Scientist: The only tryptophan in this site sits on a strand, among many other nonpolar side chains. The target is a RatA family toxin of a type II toxin-antitoxin system, from an unclassified Anderseniella, and our design is an 85-residue minibinder.

Target: MTVFHTTRRIAFAPEHLLAIVADVASYPAFLPLCTAARVWDEKDLGNDRRSFRASLDIEYPKLRLKETFVSDVVVDAKRLTIRATSNEGPVKHIDNRWLFSVARGGCDIDFHLDYQMSSRLLQMAMGSVFDIAVRKIMTAFEERAHVLEQDEV

Starting binder: GRSEEREEREEEAGEILEEIFEEGEEEFEAELRRRLRRRAGPRPSRRERRRRRRIIRRTMRELRRAQRFLLGANFLFFFRFDDFN

A model of the two together, with the target as the first chain:
Amino acid sequence: MTVFHTTRRIAFAPEHLLAIVADVASYPAFLPLCTAARVWDEKDLGNDRRSFRASLDIEYPKLRLKETFVSDVVVDAKRLTIRATSNEGPVKHIDNRWLFSVARGGCDIDFHLDYQMSSRLLQMAMGSVFDIAVRKIMTAFEERAHVLEQDEV
Amino acid sequence: GRSEEREEREEEAGEILEEIFEEGEEEFEAELRRRLRRRAGPRPSRRERRRRRRIIRRTMRELRRAQRFLLGANFLFFFRFDDFN
Repeated sequence: MTVFHTTRRIAFAPEHLLAIVADVASYPAFLPLCTAARVWDEKDLGNDRRSFRASLDIEYPKLRLKETFVSDVVVDAKRLTIRATSNEGPVKHIDNRWLFSVARGGCDIDFHLDYQMSSRLLQMAMGSVFDIAVRKIMTAFEERAHVLEQDEV
Repeated sequence: GRSEEREEREEEAGEILEEIFEEGEEEFEAELRRRLRRRAGPRPSRRERRRRRRIIRRTMRELRRAQRFLLGANFLFFFRFDDFN
């Protein structure tokens, strides 16, 4: 069951965006706060599908954030999907799904997140945190758009 | 040039995370305290007050660990896609 879902339209071809998201080893070069990435156990699954394991190190000392995210990843280049699952860390049964589809001017990216907390109380608390995060991100995006319009004069 | 833009984006990502974590913790702690007050009644003992403080501390530590894990990883993806627009 999806706990969080968001959609973004981006002016790039779906296959290009899928390649960027699937190239986890390159993340430290452009992804903020990502200090290291590793990919191993690559397998060809046939039918334009492949799998691998990946890890990301994320650091932000002000919040004492130093975490490693390990995932099992399946890339389906025919369906234009990426699925990343993890059973490690303080949160169990994380299931991230990406869908890339053709849209006017580029690509629609659908991102789905499913997770289970060890406690019903923490499950509710994380739902509230995600609601706050989406609201702040949308506000920041709207403010950036207004700034760019002002610079067109 | 390029390293300066990356450093600025990392600072922005960090500041937004700080706001999200702070607001989420405040809301959850307030709710947790309300629930514990309802269960305790009007005049809790000294032992009961110490027990509630321990429960609050433990629960808030668990929330902060979960916040860092889930938001840190997923939040960074939102900032990357914003660069393409």

Colleague: That tryptophan is the target's Trp98, which faces the second of the binder's two helices. All structures and binding effects here are computed estimates that experiments would have to confirm. Each variant is compared with the reference, the best design so far.

Scientist: How's predicted binding affected by L76A?

Colleague: It isn't, really. Leu76, in the second helix, lies against the target's Leu31, Pro32, Leu33 and Ile58. Alanine keeps only Leu31, so the other contacts seem dispensable. The reference stays.

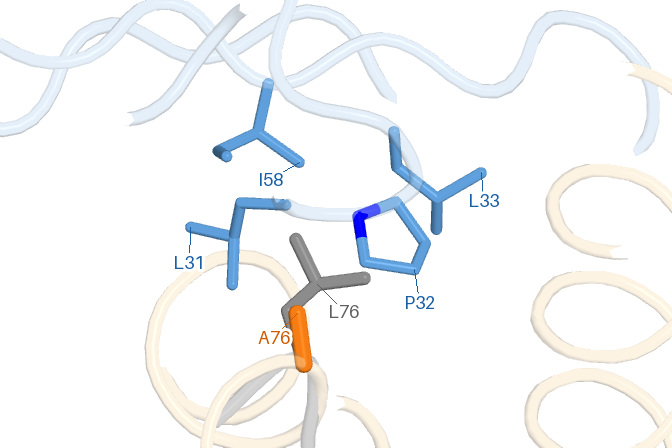
L76A beside target Leu31, Pro32, Leu33 and Ile58, with the old side chain gray, the new one orange and target residues blue. In every panel, a dashed line is a polar contact in that particular model; a bond that most other predictions lack is treated as absent in the text.

Scientist: What happens if we go with E23L+A66L+F84I?

Colleague: Predicted binding gets weaker, with no reliable pose. In the reference, Glu23 forms salt bridges with target Arg135 and Lys136, Ala66 touches target Met117, and Phe84 rests against target Ile10 and Phe12. Lost charge pairing or crowding could matter, but no edit can be singled out.

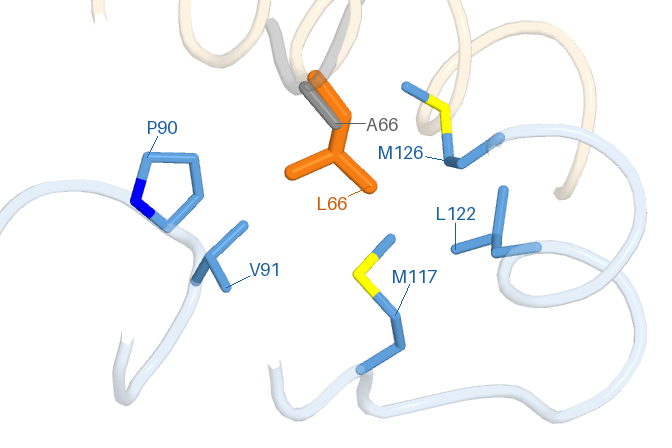
A66L with target Met117, Leu122 and Met126.

Scientist: Does R80I do anything to binding?

Colleague: Yes, it's predicted to strengthen it. Arg80, late in the second helix, lies against target Phe30 and Leu31, while isoleucine meets Tyr27 and Phe30. A nonpolar side chain probably suits these rings better than a charged one. This becomes the reference.

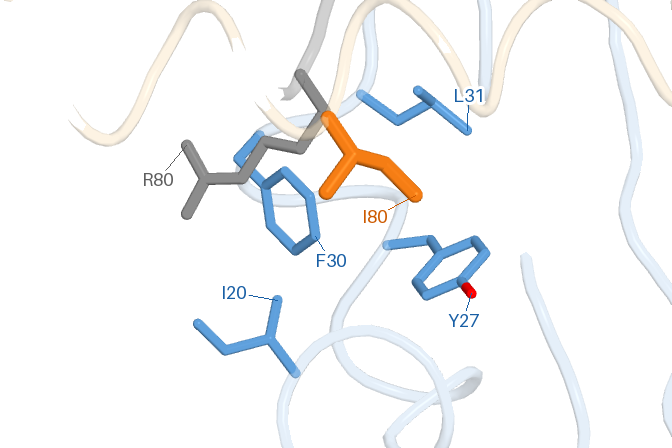
R80I with target Tyr27, Phe30 and Leu31.

Scientist: Would you label F84A a gain, a loss or neutral?

Colleague: Neutral, as modelled. Phe84, in the binder's tail, contacts target Phe12 and Ile20, whereas alanine only grazes Phe12. The ring apparently adds little, and the reference stands.

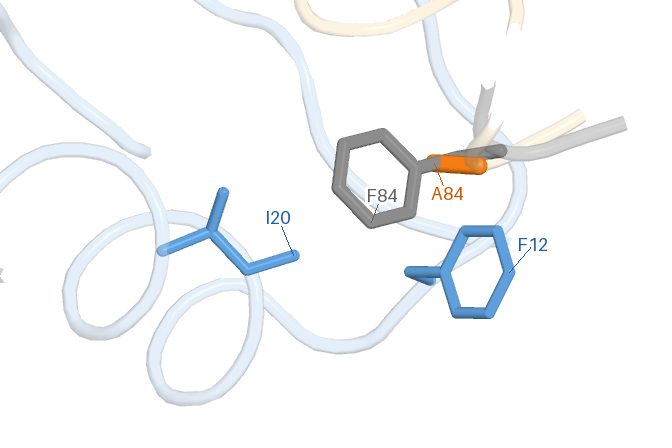
F84A with target Phe12 and Ile20.

Scientist: How would E5Q+A13F+N74S change the interaction?

Colleague: It's expected to weaken it, and no convincing pose emerges. In the reference, Glu5 has no steady partner, Ala13 sits against target Pro32 and Leu33, and Asn74 brushes target Ile94 and Phe111. A ring might not fit at position 13, but these edits aren't separated.

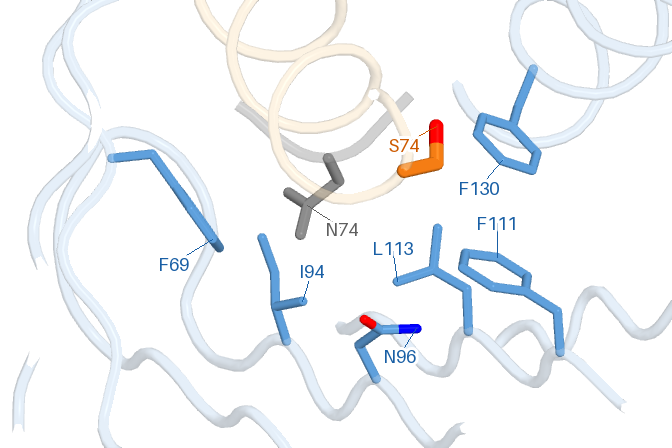
N74S with target Ile94, Asn96 and Phe111.

Scientist: How's binding affected by F81Y?

Colleague: Negatively, in the prediction. Phe81, ending the second helix, nestles among the target's Ile10, Leu17, Val21, Trp98 and Ile109. Tyrosine lies against Arg8 and Phe141 instead, and nearby binder residues lose contacts. That oily pocket probably accommodates a hydroxyl poorly.

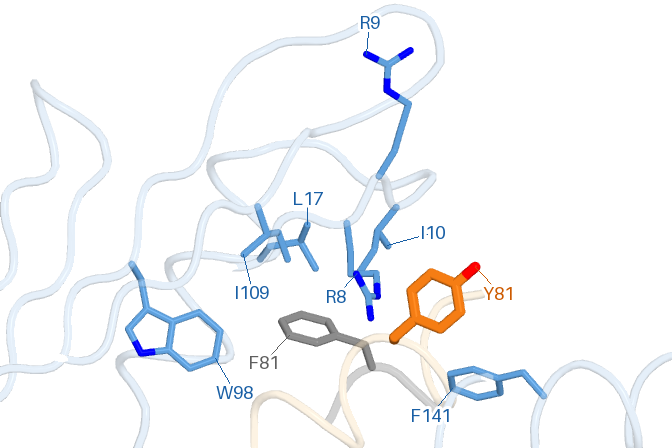
F81Y with target Arg8, Ile10, Trp98 and Phe141.

Scientist: What happens with I20V+F69V+F79Y?

Colleague: Predicted binding improves, making this the reference. Val20, in the first helix, keeps isoleucine's contacts with target Ala133 and Lys136 and adds Val129 and Ile132. Binder Val69 still meets target Phe69, Pro90 and Val91, but loses Gly89 and Ile94. Tyr79 keeps target Pro32 and trades Ile137 for Phe141. The fit may be better overall, though no single edit can take the credit.

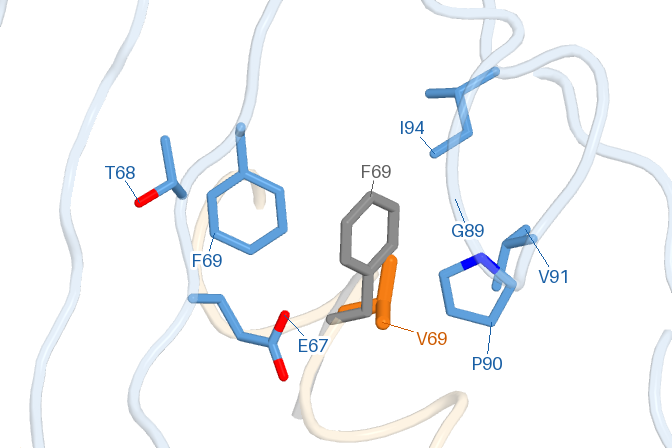
The binder's F69V with target Phe69, Pro90, Val91 and Ile94.

Scientist: Does L71M+L76D+N85V do anything?

Colleague: Not really, it's predicted to be neutral. Met71 adds target Ala133 to leucine's Val129 and Phe130. Asp76 gives up nonpolar contacts for a hydrogen bond to target Tyr27, which may offset the cost of its charge. At the binder's tip, Val85 reaches target Phe141, where asparagine only skimmed Arg8. None is kept.

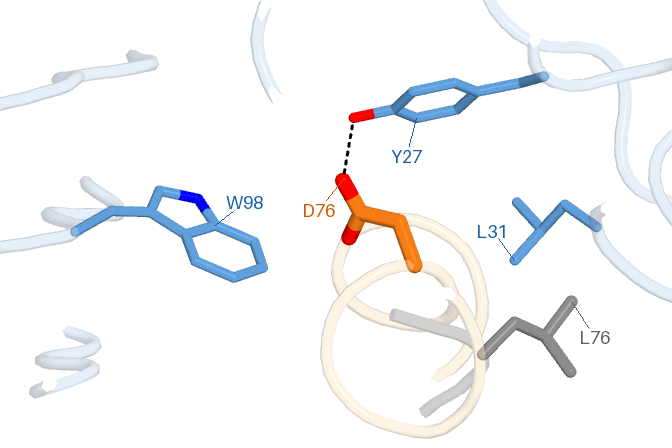
L76D with target Tyr27, Leu31 and Trp98, the old binder laid onto the new pose.

Scientist: Gain, loss or neutral for G72F?

Colleague: A predicted gain. Gly72, in the second helix, hardly reaches target Ile58, Leu65 and Phe69. Phenylalanine settles against the target's Leu33, Ile58 and Phe69, apparently filling a nonpolar gap, and replacing glycine may also steady the helix. It joins the reference.

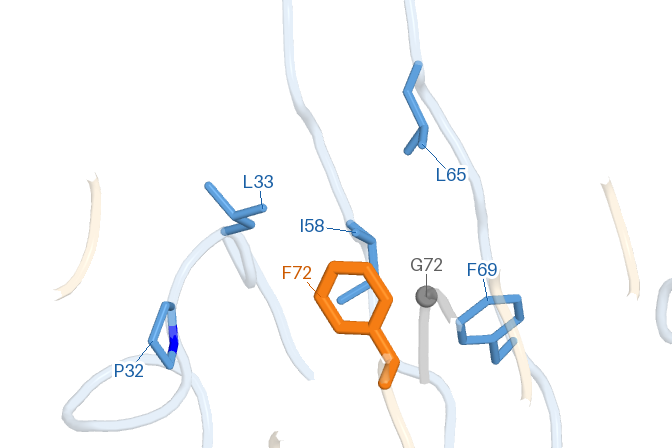
G72F with target Leu33, Ile58 and Phe69.

Scientist: How would F72Y change the interaction?

Colleague: It likely wouldn't, by the prediction. Tyrosine keeps target Ile58 and Phe69, loses Leu33 and hydrogen-bonds to the backbone of Pro32. Either ring seems to fill the space, and here the hydroxyl finds a partner. Phe72 stays.

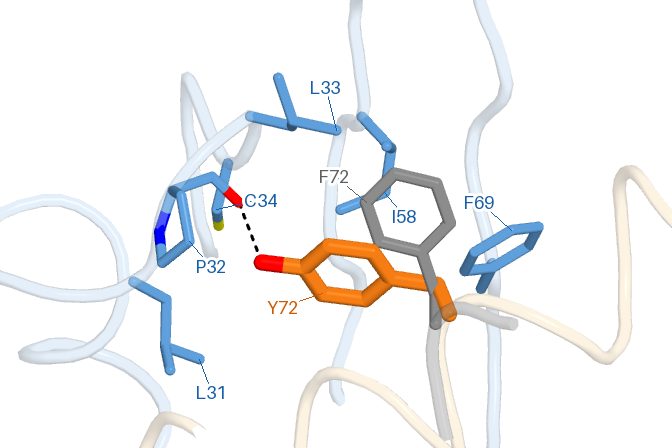
F72Y with target Pro32, Leu33, Ile58 and Phe69.

Scientist: How's binding affected by I80E?

Colleague: Very negatively in the model, which finds no dependable pose. Ile80 now sits among the target's Ile20, Val21, Tyr27 and Phe30. Burying a carboxylate there would be costly, which fits isoleucine also outperforming arginine.

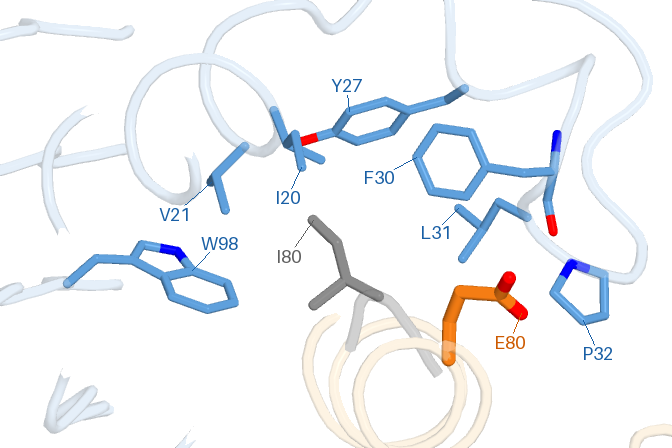
I80E with target Ile20, Val21, Tyr27 and Phe30.

Scientist: What happens if we go with R68F?

Colleague: Computed binding improves. Arg68, in the second helix, touches target Leu65 and forms a salt bridge with Glu67. Phenylalanine still touches both and extends to Ile58, Glu59 and Tyr60. The broader packing seems to outweigh the lost charge pair, and this is the new reference.

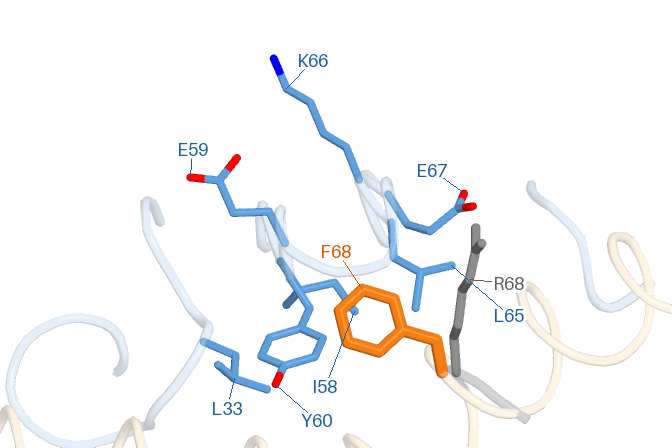
R68F with target Ile58, Tyr60, Leu65 and Glu67.

Scientist: Does L17P do anything to binding?

Colleague: Yes, it's predicted to weaken it. The binder's Leu17 leans on target Tyr60, which proline scarcely reaches. Proline can't donate a backbone hydrogen bond, so it probably distorts the first helix. Contacts shift as far away as binder Arg6.

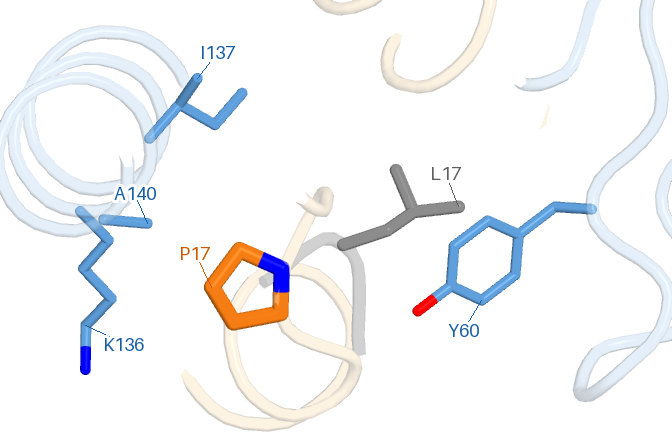
The binder's L17P with target Tyr60, the old binder laid onto the new pose.

Scientist: And how would you label E18P?

Colleague: A large predicted loss. Glu18 hydrogen-bonds to target Tyr60 and forms a salt bridge with Lys62, while proline merely rests against Tyr60. Losing both polar links probably compounds the strain of a proline in mid-helix.

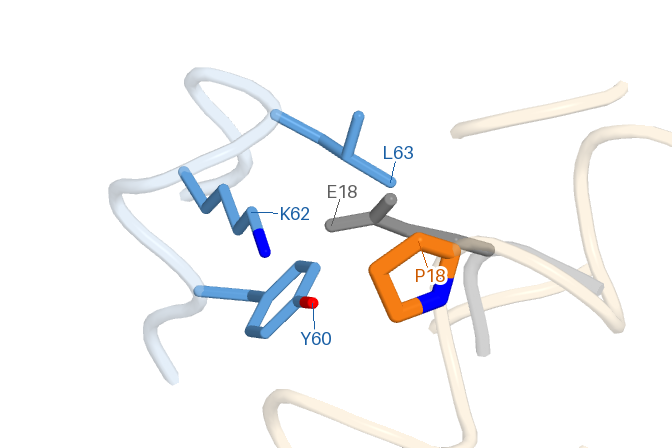
E18P with target Tyr60 and Lys62.

Scientist: How would R6K+L76A+F78Y change the interaction?

Colleague: Little change is expected. Arg6 hydrogen-bonds to the target backbone at Pro28, Ala29 and Leu31, and lysine does so at Pro28 and Cys34. Leu76 now contacts target Tyr27, Phe30, Leu31 and Trp98, while alanine just brushes Leu31. Tyr78 preserves phenylalanine's backbone hydrogen bond to target Arg8 and its packing from Val134 to Phe141. The reference holds.

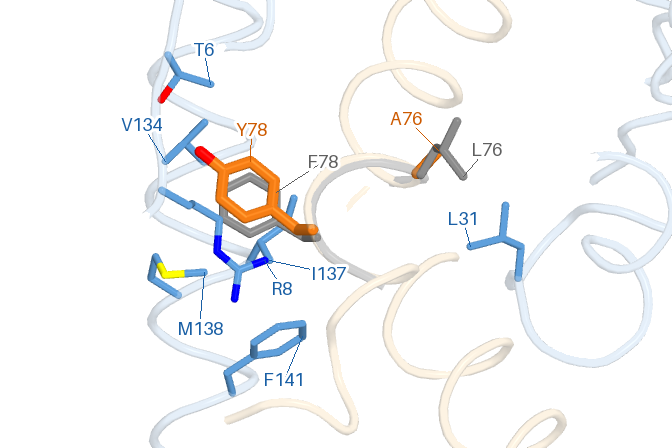
F78Y and L76A with target Arg8, Leu31, Ile137 and Phe141.

Scientist: How's binding affected by F75Y?

Colleague: Very negatively, according to the model. Phe75, in the second helix, lies against target Ile137. Tyrosine shifts to Pro32 and Phe141, and binder Glu12 and Ala13 lose contacts. The hydroxyl may be hard to bury, though the contacts don't fully explain so large a drop.

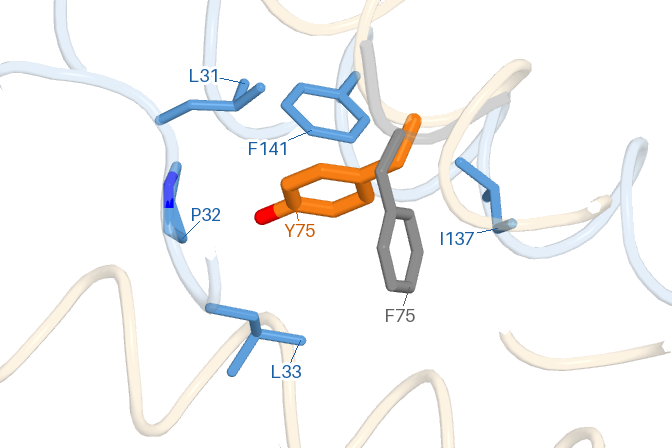
F75Y with target Pro32, Ile137 and Phe141.

Scientist: What happens with A73L?

Colleague: Nothing really; predicted binding is roughly unchanged. Ala73 touches target Leu113, and leucine adds the target's Phe69 and Ile94. Binder Phe72 and Leu76 each lose a contact, perhaps cancelling any benefit. Alanine stays.

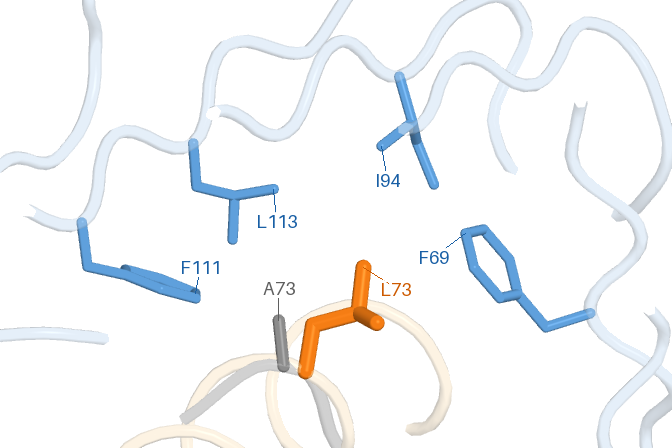
A73L with target Phe69, Ile94 and Leu113.

Scientist: Does R6I do anything?

Colleague: Not really, it's computed as neutral and isn't kept. Isoleucine loses Arg6's hydrogen bonds to the target backbone and only skims Ala29. Near the binder's start, water may replace those bonds at little cost.

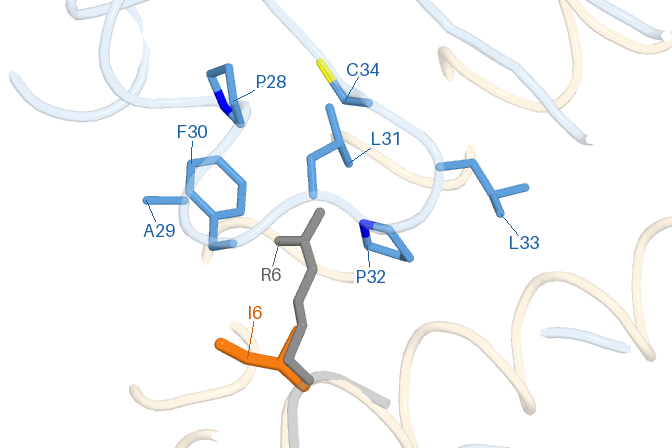
R6I with target Pro28, Ala29 and Leu31.

Scientist: Gain, loss or neutral for L70I?

Colleague: Neutral, as predicted. Leu70, in the second helix, fits among target Val91, Ile94, Tyr115, Met126 and Phe130. Isoleucine keeps them all and adds Leu113, so this pocket seems to accept either shape. Leucine stays.

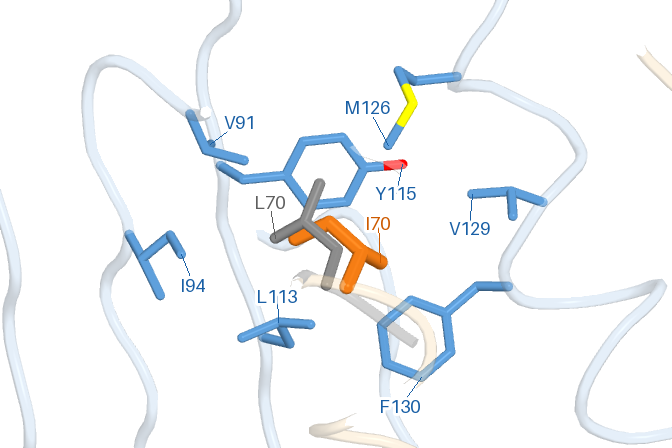
L70I with target Val91, Ile94, Tyr115, Met126 and Phe130.

Scientist: Which design comes out best overall?

Colleague: The one carrying I20V+R68F+F69V+G72F+F79Y+R80I. It's predicted to bind far better than the start, with a confidently modelled interface.

Final binder: GRSEEREEREEEAGEILEEVFEEGEEEFEAELRRRLRRRAGPRPSRRERRRRRRIIRRTMRELRRAQFVLLFANFLFFYIFDDFN

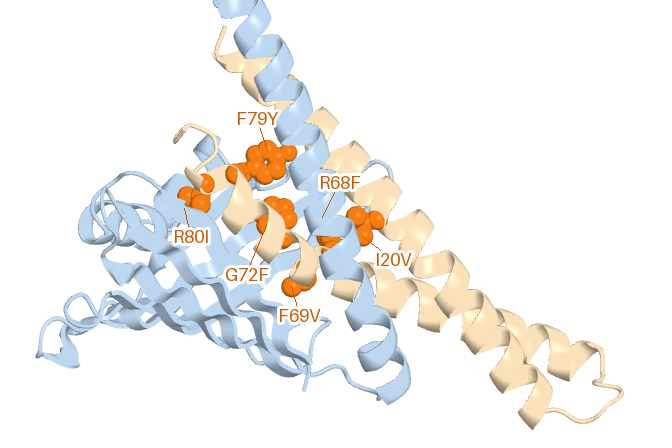
The whole final complex, with the target pale blue, the binder pale orange and side chains that differ from the start as orange spheres.

Scientist: So what does this target want from a binder?

Colleague: The predictions favor a largely nonpolar second helix. That means phenylalanine at binder position 68, an aromatic ring at 72, leucine or isoleucine at 70, isoleucine at 80, and phenylalanine at 75 and 81. Valines at 20 and 69 with tyrosine at 79 are favored as a set. They also favor an unbroken first helix, with Glu18 beside target Tyr60 and Lys62.

Binder positions 6, 73, 76 and 84 tolerate the substitutions tried, despite their contacts. The predictions argue against charge at 80, tyrosine at 75 or 81, and proline at 17 or 18.